# Side-chain edits in a three-helix minibinder against the ribonuclease VapC

## The starting design and how it sits

The target is the ribonuclease VapC from Gammaproteobacteria, the toxin half of a toxin–antitoxin pair.

Target sequence: MKRYMLDTDTSSYIIRKRPESVRSRFGKLDSGQLCLSVVSEAELLYGVKAKGSPRALASTVADFLRRLTVLDWSRAAAQHYADIRAKLESAGTPIGNMDLMIAAHARSAGAVLVTNNEKHFRRVEGLKVENWA

The binder is a 66-residue minibinder.

Starting design: RPMTADEYRDQIDEIFDRIEEDPDPEELFEEAAEVIFEMADDHPDAEGDALFFLLRFALLYREYSR

Predicted complex (target, then binder):
């Protein structure tokens, strides 16, 4: 079963621009097919903490996180991170640290990365990338 | 009669639009959450929609929280 990892940094742009297209994609997948890196979870949880953890809003984000699979950033992801970073630096086409962690996670998990920045991530050899816009 | 899934989607979209224009949208976030959960309760077969709207909620809230 194909699994999709969401790149939350660029997903909000796609959702704002083409919400019906993205929603249609969600309707075609089982919830077990959607995953999130724990790195993305950390950023979402930070957003809640930055606003003082309002109870209703904190519980809503927690409910969202329970509805999909959040993957731990593994030792396998670390191996992929080192490989990707070394290759991109050697080619003179580095990407940001957060993007490296996400790319490494998706590739190590065998997941398709869903992002608006597909040209950026397609530099990563062996990473499956889709843009849902 | 109970709201249809389409009526819920329209209502949630309107609330999100207002969130993006409001400088202090905390109450609108609470309203959006309530309507999303009502939709999920009334239309369990729309789980994909509920997940999509909760993702949109989380991303908008993250941006607001910066």
């Amino acid at each position: 079963m194909k699994r999709y990892m969401l790149d939350t940094d660029t997903s909000s742009y796609i959702i704002r621009k083409r919400p019906e297209s993205v929603r249609s994609r969600f309707g075609k997948l089982d919830s077990g097919q959607l995953c999130l890196s724990v790195v993305s979870e950390a950023e979402l949880l930070y957003g809640v903490k930055a606003k003082g953890s309002p109870r209703a809003l904190a519980s809503t984000v927690a409910d969202f996180l329970r509805r999909l699979t959040v993957l731990d950033w593994s030792r396998a992801a670390a191996q992929h991170y080192a490989d990707i970073r070394a290759k991109l630096e050697s080619a003179g086409t580095p990407i940001g640290n957060m993007d490296l962690m996400i790319a490494a996670h998706a590739r190590s998990a065998g997941a398709v990365l869903v992002t608006n920045n597909e040209k950026h991530f397609r530099r990563v050899e062996g990473l499956k990338v889709e843009n849902w816009a | 009669r109970p709201m249809t899934a389409d009526e819920y989607r329209d209502q949630i979209d309107e609330i999100f639009d207002r969130i993006e224009e409001d400088p202090d949208p905390e109450e609108l976030f609470e309203e959006a959450a309530e309507v999303i959960f009502e939709m999920a309760d009334d239309h369990p077969d729309a789980e994909g929609d509920a997940l999509f709207f909760l993702l949109r909620f989380a991303l908008l809230y993250r941006e607001y929280s910066r």

Structures and outcomes alike are computed, not measured: each binding change reflects how a structure prediction model rates that variant's interface.

Helix 3 of the binder carries most of the contact. Its F52 sits among target residues I15, P19, V22, R23 and F26, while L51, L54 and L55 lie near F26 and F64. Toward the end of the helix, F57 and Y61 meet L57, and R62 bonds with T8 and D9. Helix 2 adds A33 and F37 beside T60. Charge pairs sit at the edges: binder E20 with target R16, and binder D49 with target R23.

Each trial edits the working design, meaning the best so far, and an edit is carried forward only if the model rates the result as better.

## The middle and end of helix 3

Trial 1 makes two edits, D49→M and F52→H. D49 forms a salt bridge with target R23, and F52 fills the pocket lined by I15, P19, V22, R23 and F26. The pair is flagged for a possible affinity loss, and a large one as modelled; the working design stays as it was. The model no longer places either new side chain with confidence. Methionine cannot pair with R23's charge, and histidine is more polar than the phenylalanine it replaces, but the trial cannot say which edit matters more.

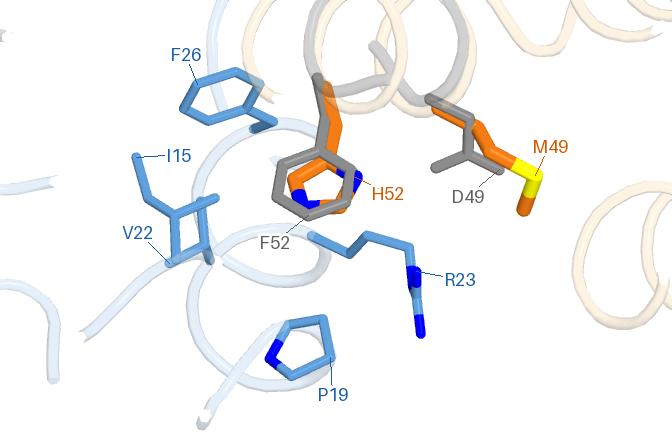
Close-up of D49→M and F52→H near target residues I15, P19, V22, R23 and F26, with the old side chains gray, the new ones orange and the target's residues blue. Only one of the repeated predictions is pictured each time, with dashes for its possible hydrogen bonds; some don't hold up in repeat predictions, and the text doesn't count them.

Trial 2 edits A58→F. A58, on the target-facing side of helix 3, touches only L44. If this edit is made, the binder is predicted to bind the target far better, and F58 joins the working design. The new ring reaches L44, G47 and V61. The likely reason is size: phenylalanine covers nonpolar surface that alanine is too small to reach.

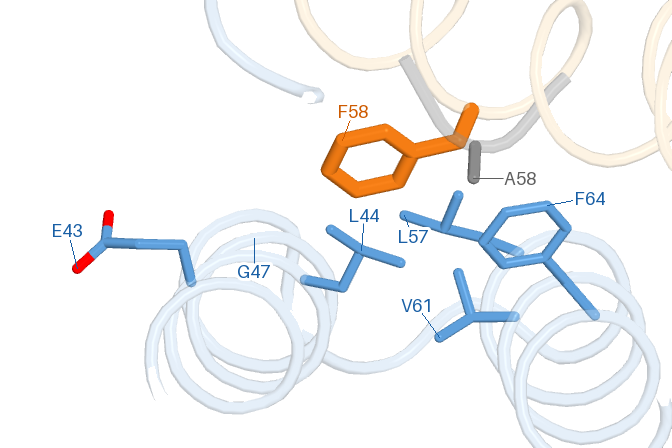
Close-up of A58→F near target residues E43, L44, G47, L57, V61 and F64.

Trial 3 edits Y61→W, one turn further along. Y61 lies against K51, P54 and L57. Per the model, binding moves sharply downward relative to the working design, which keeps Y61. W61 still touches the same three residues, so the contact list does not explain the drop. Tryptophan's greater bulk may fit poorly here; nearby, F37 loses S59 and L54 loses T60 and D63.

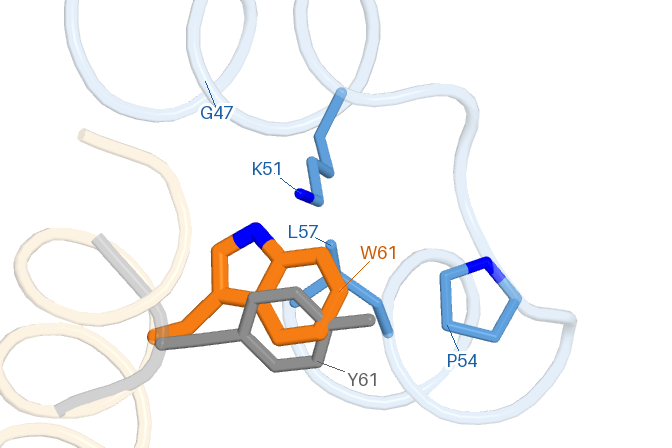
Close-up of Y61→W near target residues G47, K51, P54 and L57.

## Helix 2 and its neighbors on helix 3

Trial 4 combines A40→I and F52→Y. A40, on helix 2, only grazes target R67, while F52 occupies the same pocket as before. With both edits in place, the target is predicted to be engaged better than by the working design, so both are carried forward. I40 now rests against R67, and Y52 keeps all five of F52's neighbors. Isoleucine offers more nonpolar surface than alanine, and tyrosine retains the aromatic ring, but the gain cannot be assigned to either edit.

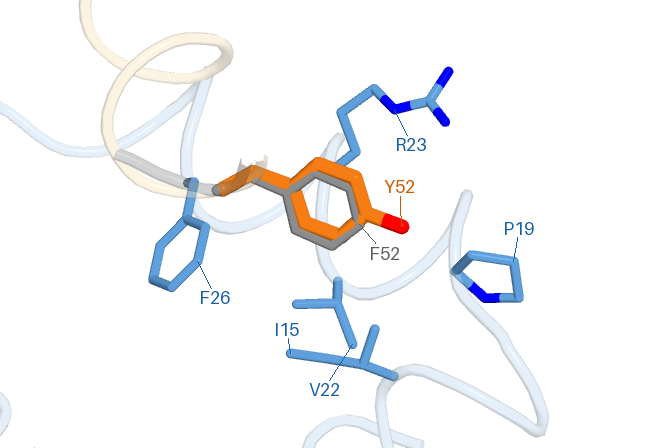
Close-up of F52→Y near target residues I15, P19, V22, R23 and F26.

Trial 5 edits I40→F, at the position just changed. I40 touches R67. The model expects binding to fall, and I40 stays. F40 still meets R67, but the neighboring L51 loses its contacts with R67 and L68. The larger aromatic ring probably crowds this spot.

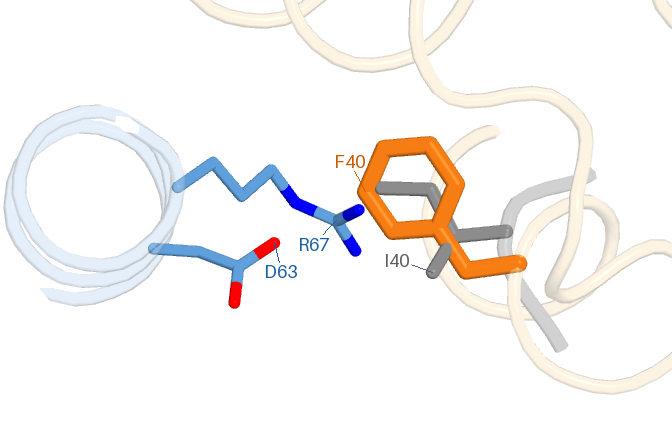
Close-up of I40→F near target residues D63 and R67.

Trial 6 pairs F37→S on helix 2 with L54→Q on helix 3. F37 lies against S59, T60 and D63; L54 covers T60, D63 and F64. The flag here is a possible no-op for affinity, and neither edit is kept. S37 holds no lasting contact with the target, while Q54 keeps T60 and F64 and gains hydrogen bonds to D63 and R67. Those polar bonds may offset the lost nonpolar contact, though the two effects cannot be separated.

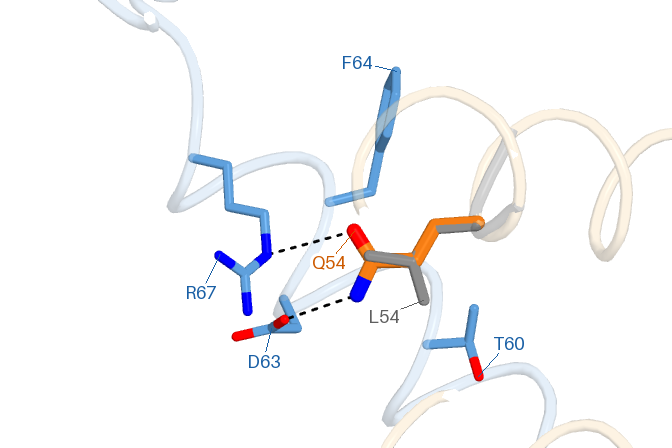
Close-up of L54→Q near target residues T60, D63, F64 and R67.

Trial 7 edits L55→V. L55 reaches into the target at T8, I15 and F64. If this edit is made, the binder is predicted to bind far worse, so L55 remains. V55 touches only F26, and the whole binder shifts on the target, with E47 losing its salt bridge to R67. Valine is one carbon shorter than leucine and probably leaves part of this nonpolar site unfilled.

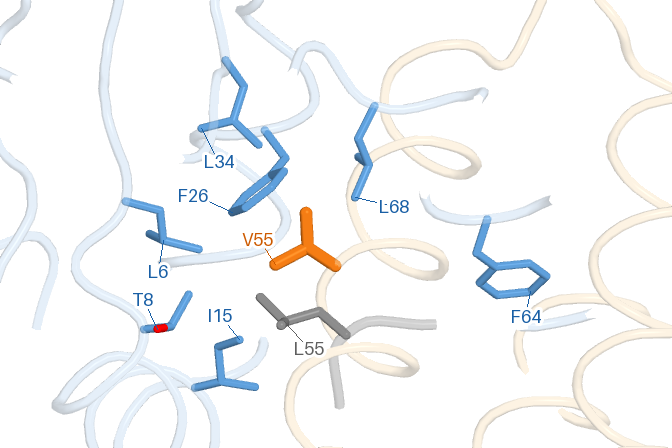
Close-up of L55→V near target residues L6, T8, I15, F26, L34, F64 and L68.

## The charged rim around R16 and R23

Trial 8 edits E20→Q on helix 1. In the working design E20 has only a slight contact with target R16. Per the model, binding moves neither up nor down in any clear way, and E20 stays. Q20 no longer holds R16. Removing the charge probably costs little because the contact was already weak.

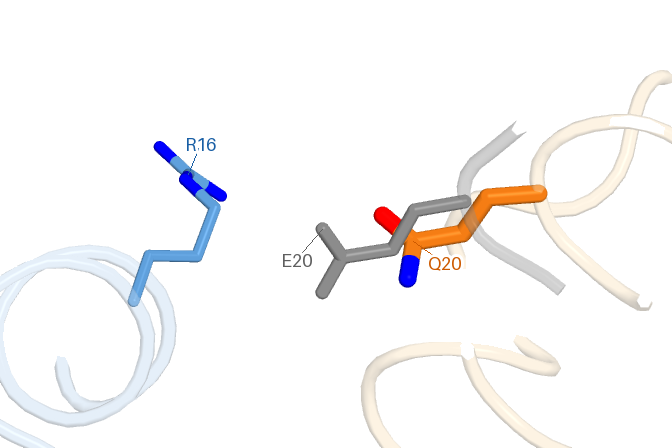
Close-up of E20→Q near target residue R16.

Trial 9 edits E63→T, near the end of helix 3. E63 forms a salt bridge with target R16. With the edit in place, the target is predicted to be engaged about as well as by the working design, which keeps E63. T63 makes no lasting contact, yet D17 picks up a salt bridge with target R18. That new charge pair may compensate for the lost one.

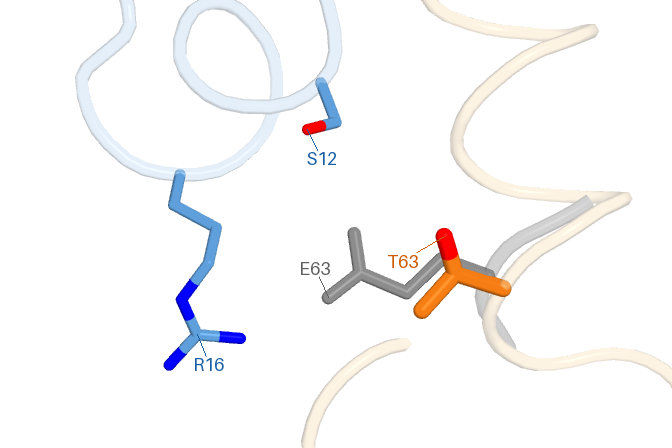
Close-up of E63→T near target residues S12 and R16.

Trial 10 edits F53→E on helix 3. F53 lies at the margin, hardly in contact with R23. The model expects binding to hold roughly level, and F53 stays. E53 does form a salt bridge with R23, as opposite charges should, but this brings no clear predicted gain. A charge pair at the edge may simply add little.

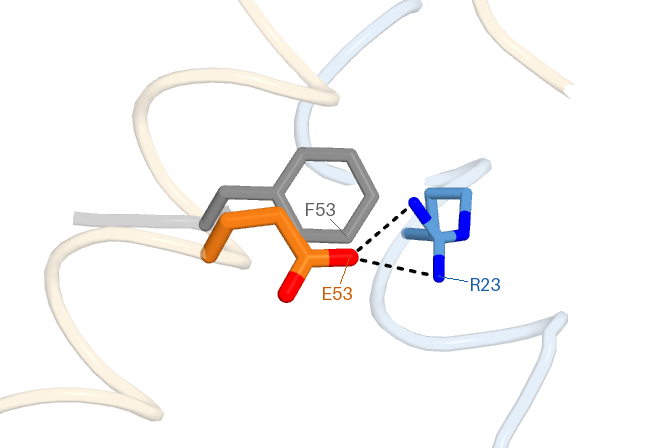
Close-up of F53→E near target residue R23.

Trial 11 returns to helix 1 with E20→L. E20 still has only its slight contact with R16. The edit is flagged as a possible no-op for affinity, and E20 is retained. L20 lies against R16 more fully, but a nonpolar side chain cannot pair with that charge, which may be why the added contact brings no clear benefit.

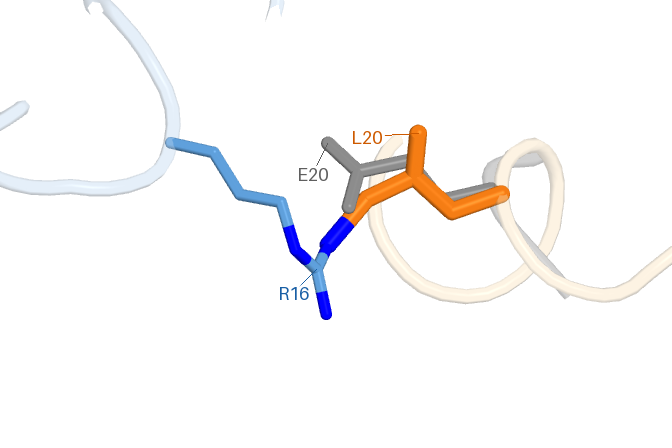
Close-up of E20→L near target residue R16.

Trial 12 edits Y64→L, in the loop after helix 3. Y64 touches R16 and hydrogen-bonds to it. If this edit is made, the binder is predicted to bind the target about equally well; Y64 stays. L64 cannot make that side-chain hydrogen bond and has no lasting contact, so the link to R16 appears dispensable.

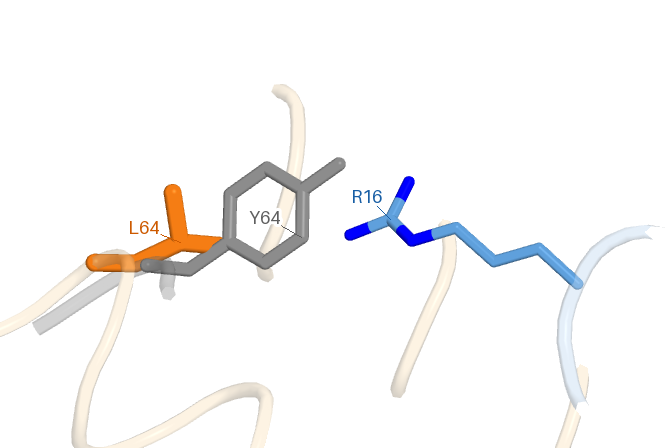
Close-up of Y64→L near target residue R16.

## Along helix 3 and back to helix 2

Trial 13 edits F57→P. F57 sits within helix 3, against A56, L57 and T60. Per the model, binding moves steeply downward, and F57 remains. P57 keeps only T60. Proline is a poor fit inside a helix and lacks the aromatic ring, so both the backbone and the contact probably suffer.

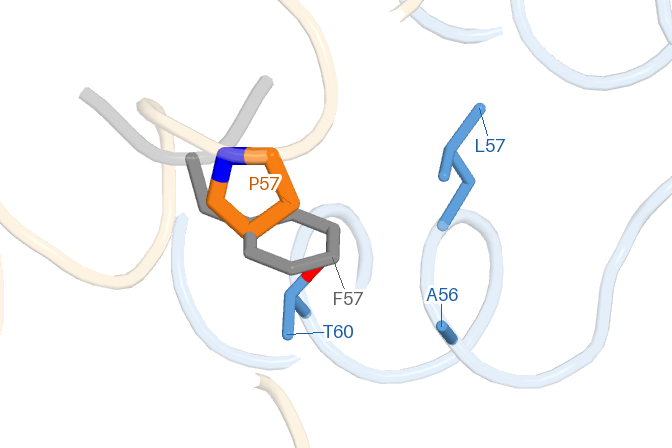
Close-up of F57→P near target residues A56, L57 and T60.

Trial 14 edits R56→A. R56 touches I15 but also lies close to R23, which carries the same positive charge. With the edit in place, the target is predicted to be engaged better than by the working design, and A56 is carried forward. A56 only brushes I15, while F16 and D17 on helix 1 now engage R16. Relief from the like charges is the likeliest reason.

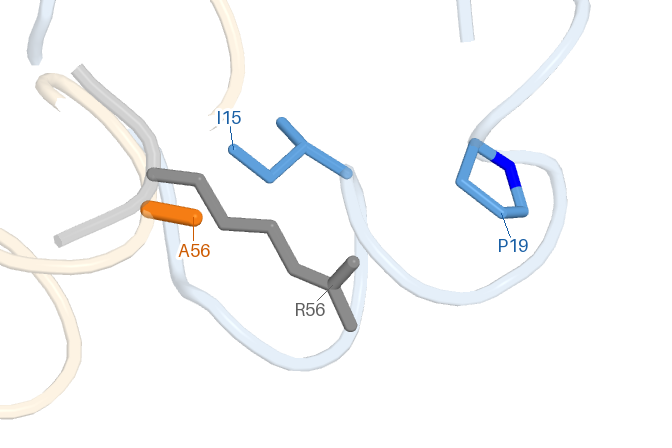
Close-up of R56→A near target residues I15 and P19.

Trial 15 edits E63→Y. In the updated working design, E63 touches S11 and S12 and hydrogen-bonds to S12. The model expects binding to hold about steady, and E63 stays. Y63 has no lasting contact with the target. As with threonine, losing the glutamate's contacts shows no clear cost.

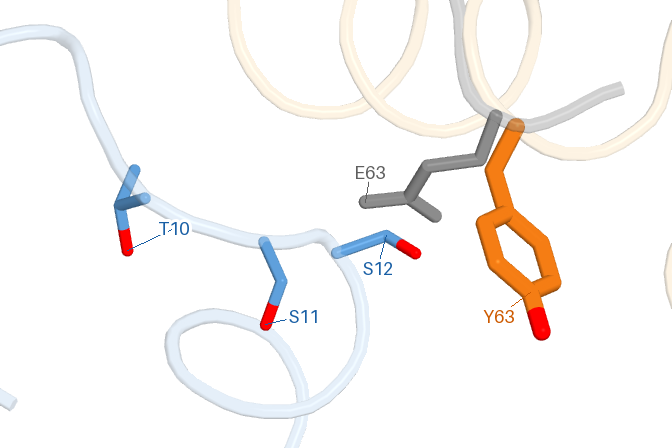
Close-up of E63→Y near target residues T10, S11 and S12.

Trial 16 edits F37→Y on helix 2. F37 lies against S59, T60 and D63. The edit is flagged for a possible affinity loss, and F37 stays. Y37 gains hydrogen bonds to D63 and to the backbone of S59 and T60, while A33 loses A56. The contacts do not clearly explain the drop; the added hydroxyl may be awkward to accommodate.

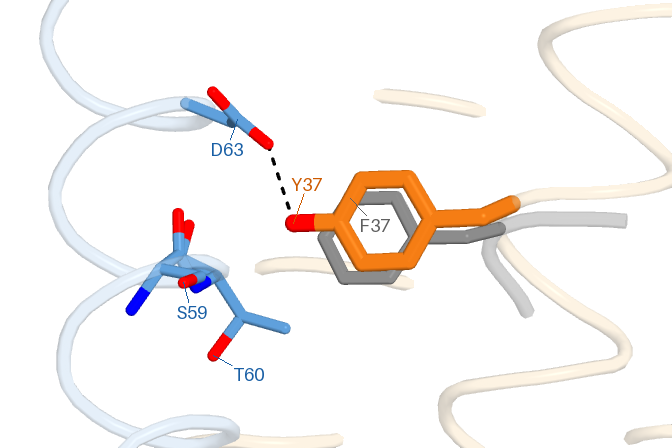
Close-up of F37→Y near target residues S59, T60 and D63.

Trial 17 combines F57→L and E63→D. F57 covers A56, L57 and T60; E63 contacts S11 and S12. If both edits are made, the binder is predicted to bind worse, and neither is kept. L57 retains only T60, whereas D63 still hydrogen-bonds to S12. The lost aromatic contact is a plausible cause, but the pair leaves this unproven.

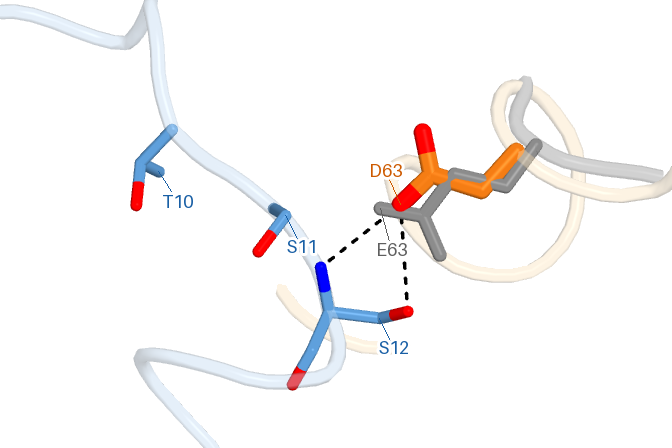
Close-up of E63→D near target residues T10, S11 and S12.

## The resulting complex

The best design is the one reached with R56→A. It carries A40→I, F52→Y, R56→A and A58→F, and is predicted to bind far better than the starting design, through an interface the model places with confidence.

Final design: RPMTADEYRDQIDEIFDRIEEDPDPEELFEEAAEVIFEMIDDHPDAEGDALYFLLAFFLLYREYSR

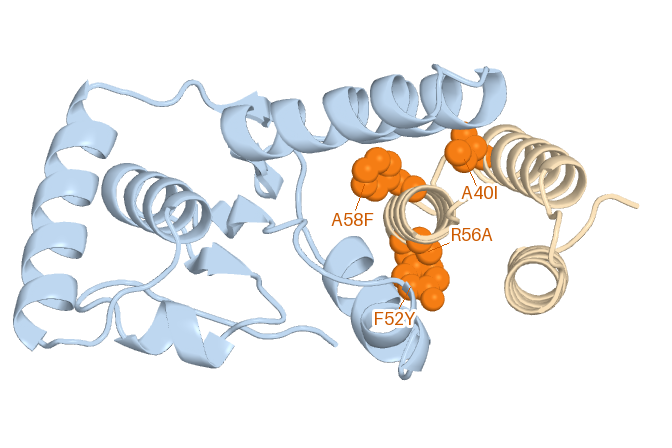
The whole final complex, with the target pale blue, the binder pale orange and the side chains that differ from the start shown as orange spheres.

## What this target wants from a binder

The predictions favor a helix 3 that presents well-fitted nonpolar and aromatic side chains. The clearest single lesson is position 58, where a large aromatic ring covers L44, G47 and V61. Position 55 favors leucine over the shorter valine, and position 61 favors tyrosine over tryptophan. Position 57 favors phenylalanine: proline is strongly disfavored, and leucine looked worse, though only alongside another edit.

At position 52, an aromatic ring suits the pocket around I15, P19, V22 and F26. Tyrosine appears in a better design and histidine in a much worse one, but each came with a second edit. An acidic residue at 49 makes sense beside R23, with the same doubt. Position 56 favors a small, uncharged residue over arginine, since R23 is already positive.

On helix 2, position 40 favors isoleucine over phenylalanine; its advantage over alanine was never isolated. Position 37 is less clear: tyrosine is disfavored, yet serine was tolerated when paired with glutamine at 54.

The rim is more forgiving. Single edits at 20, 53, 63 and 64 leave predicted binding about level, even when contacts with R16 or R23 come or go. What the predictions advise against is extra positive charge near R23, a helix breaker in helix 3, and added bulk where the fit is already close. More contacts or hydrogen bonds alone do not ensure a better prediction.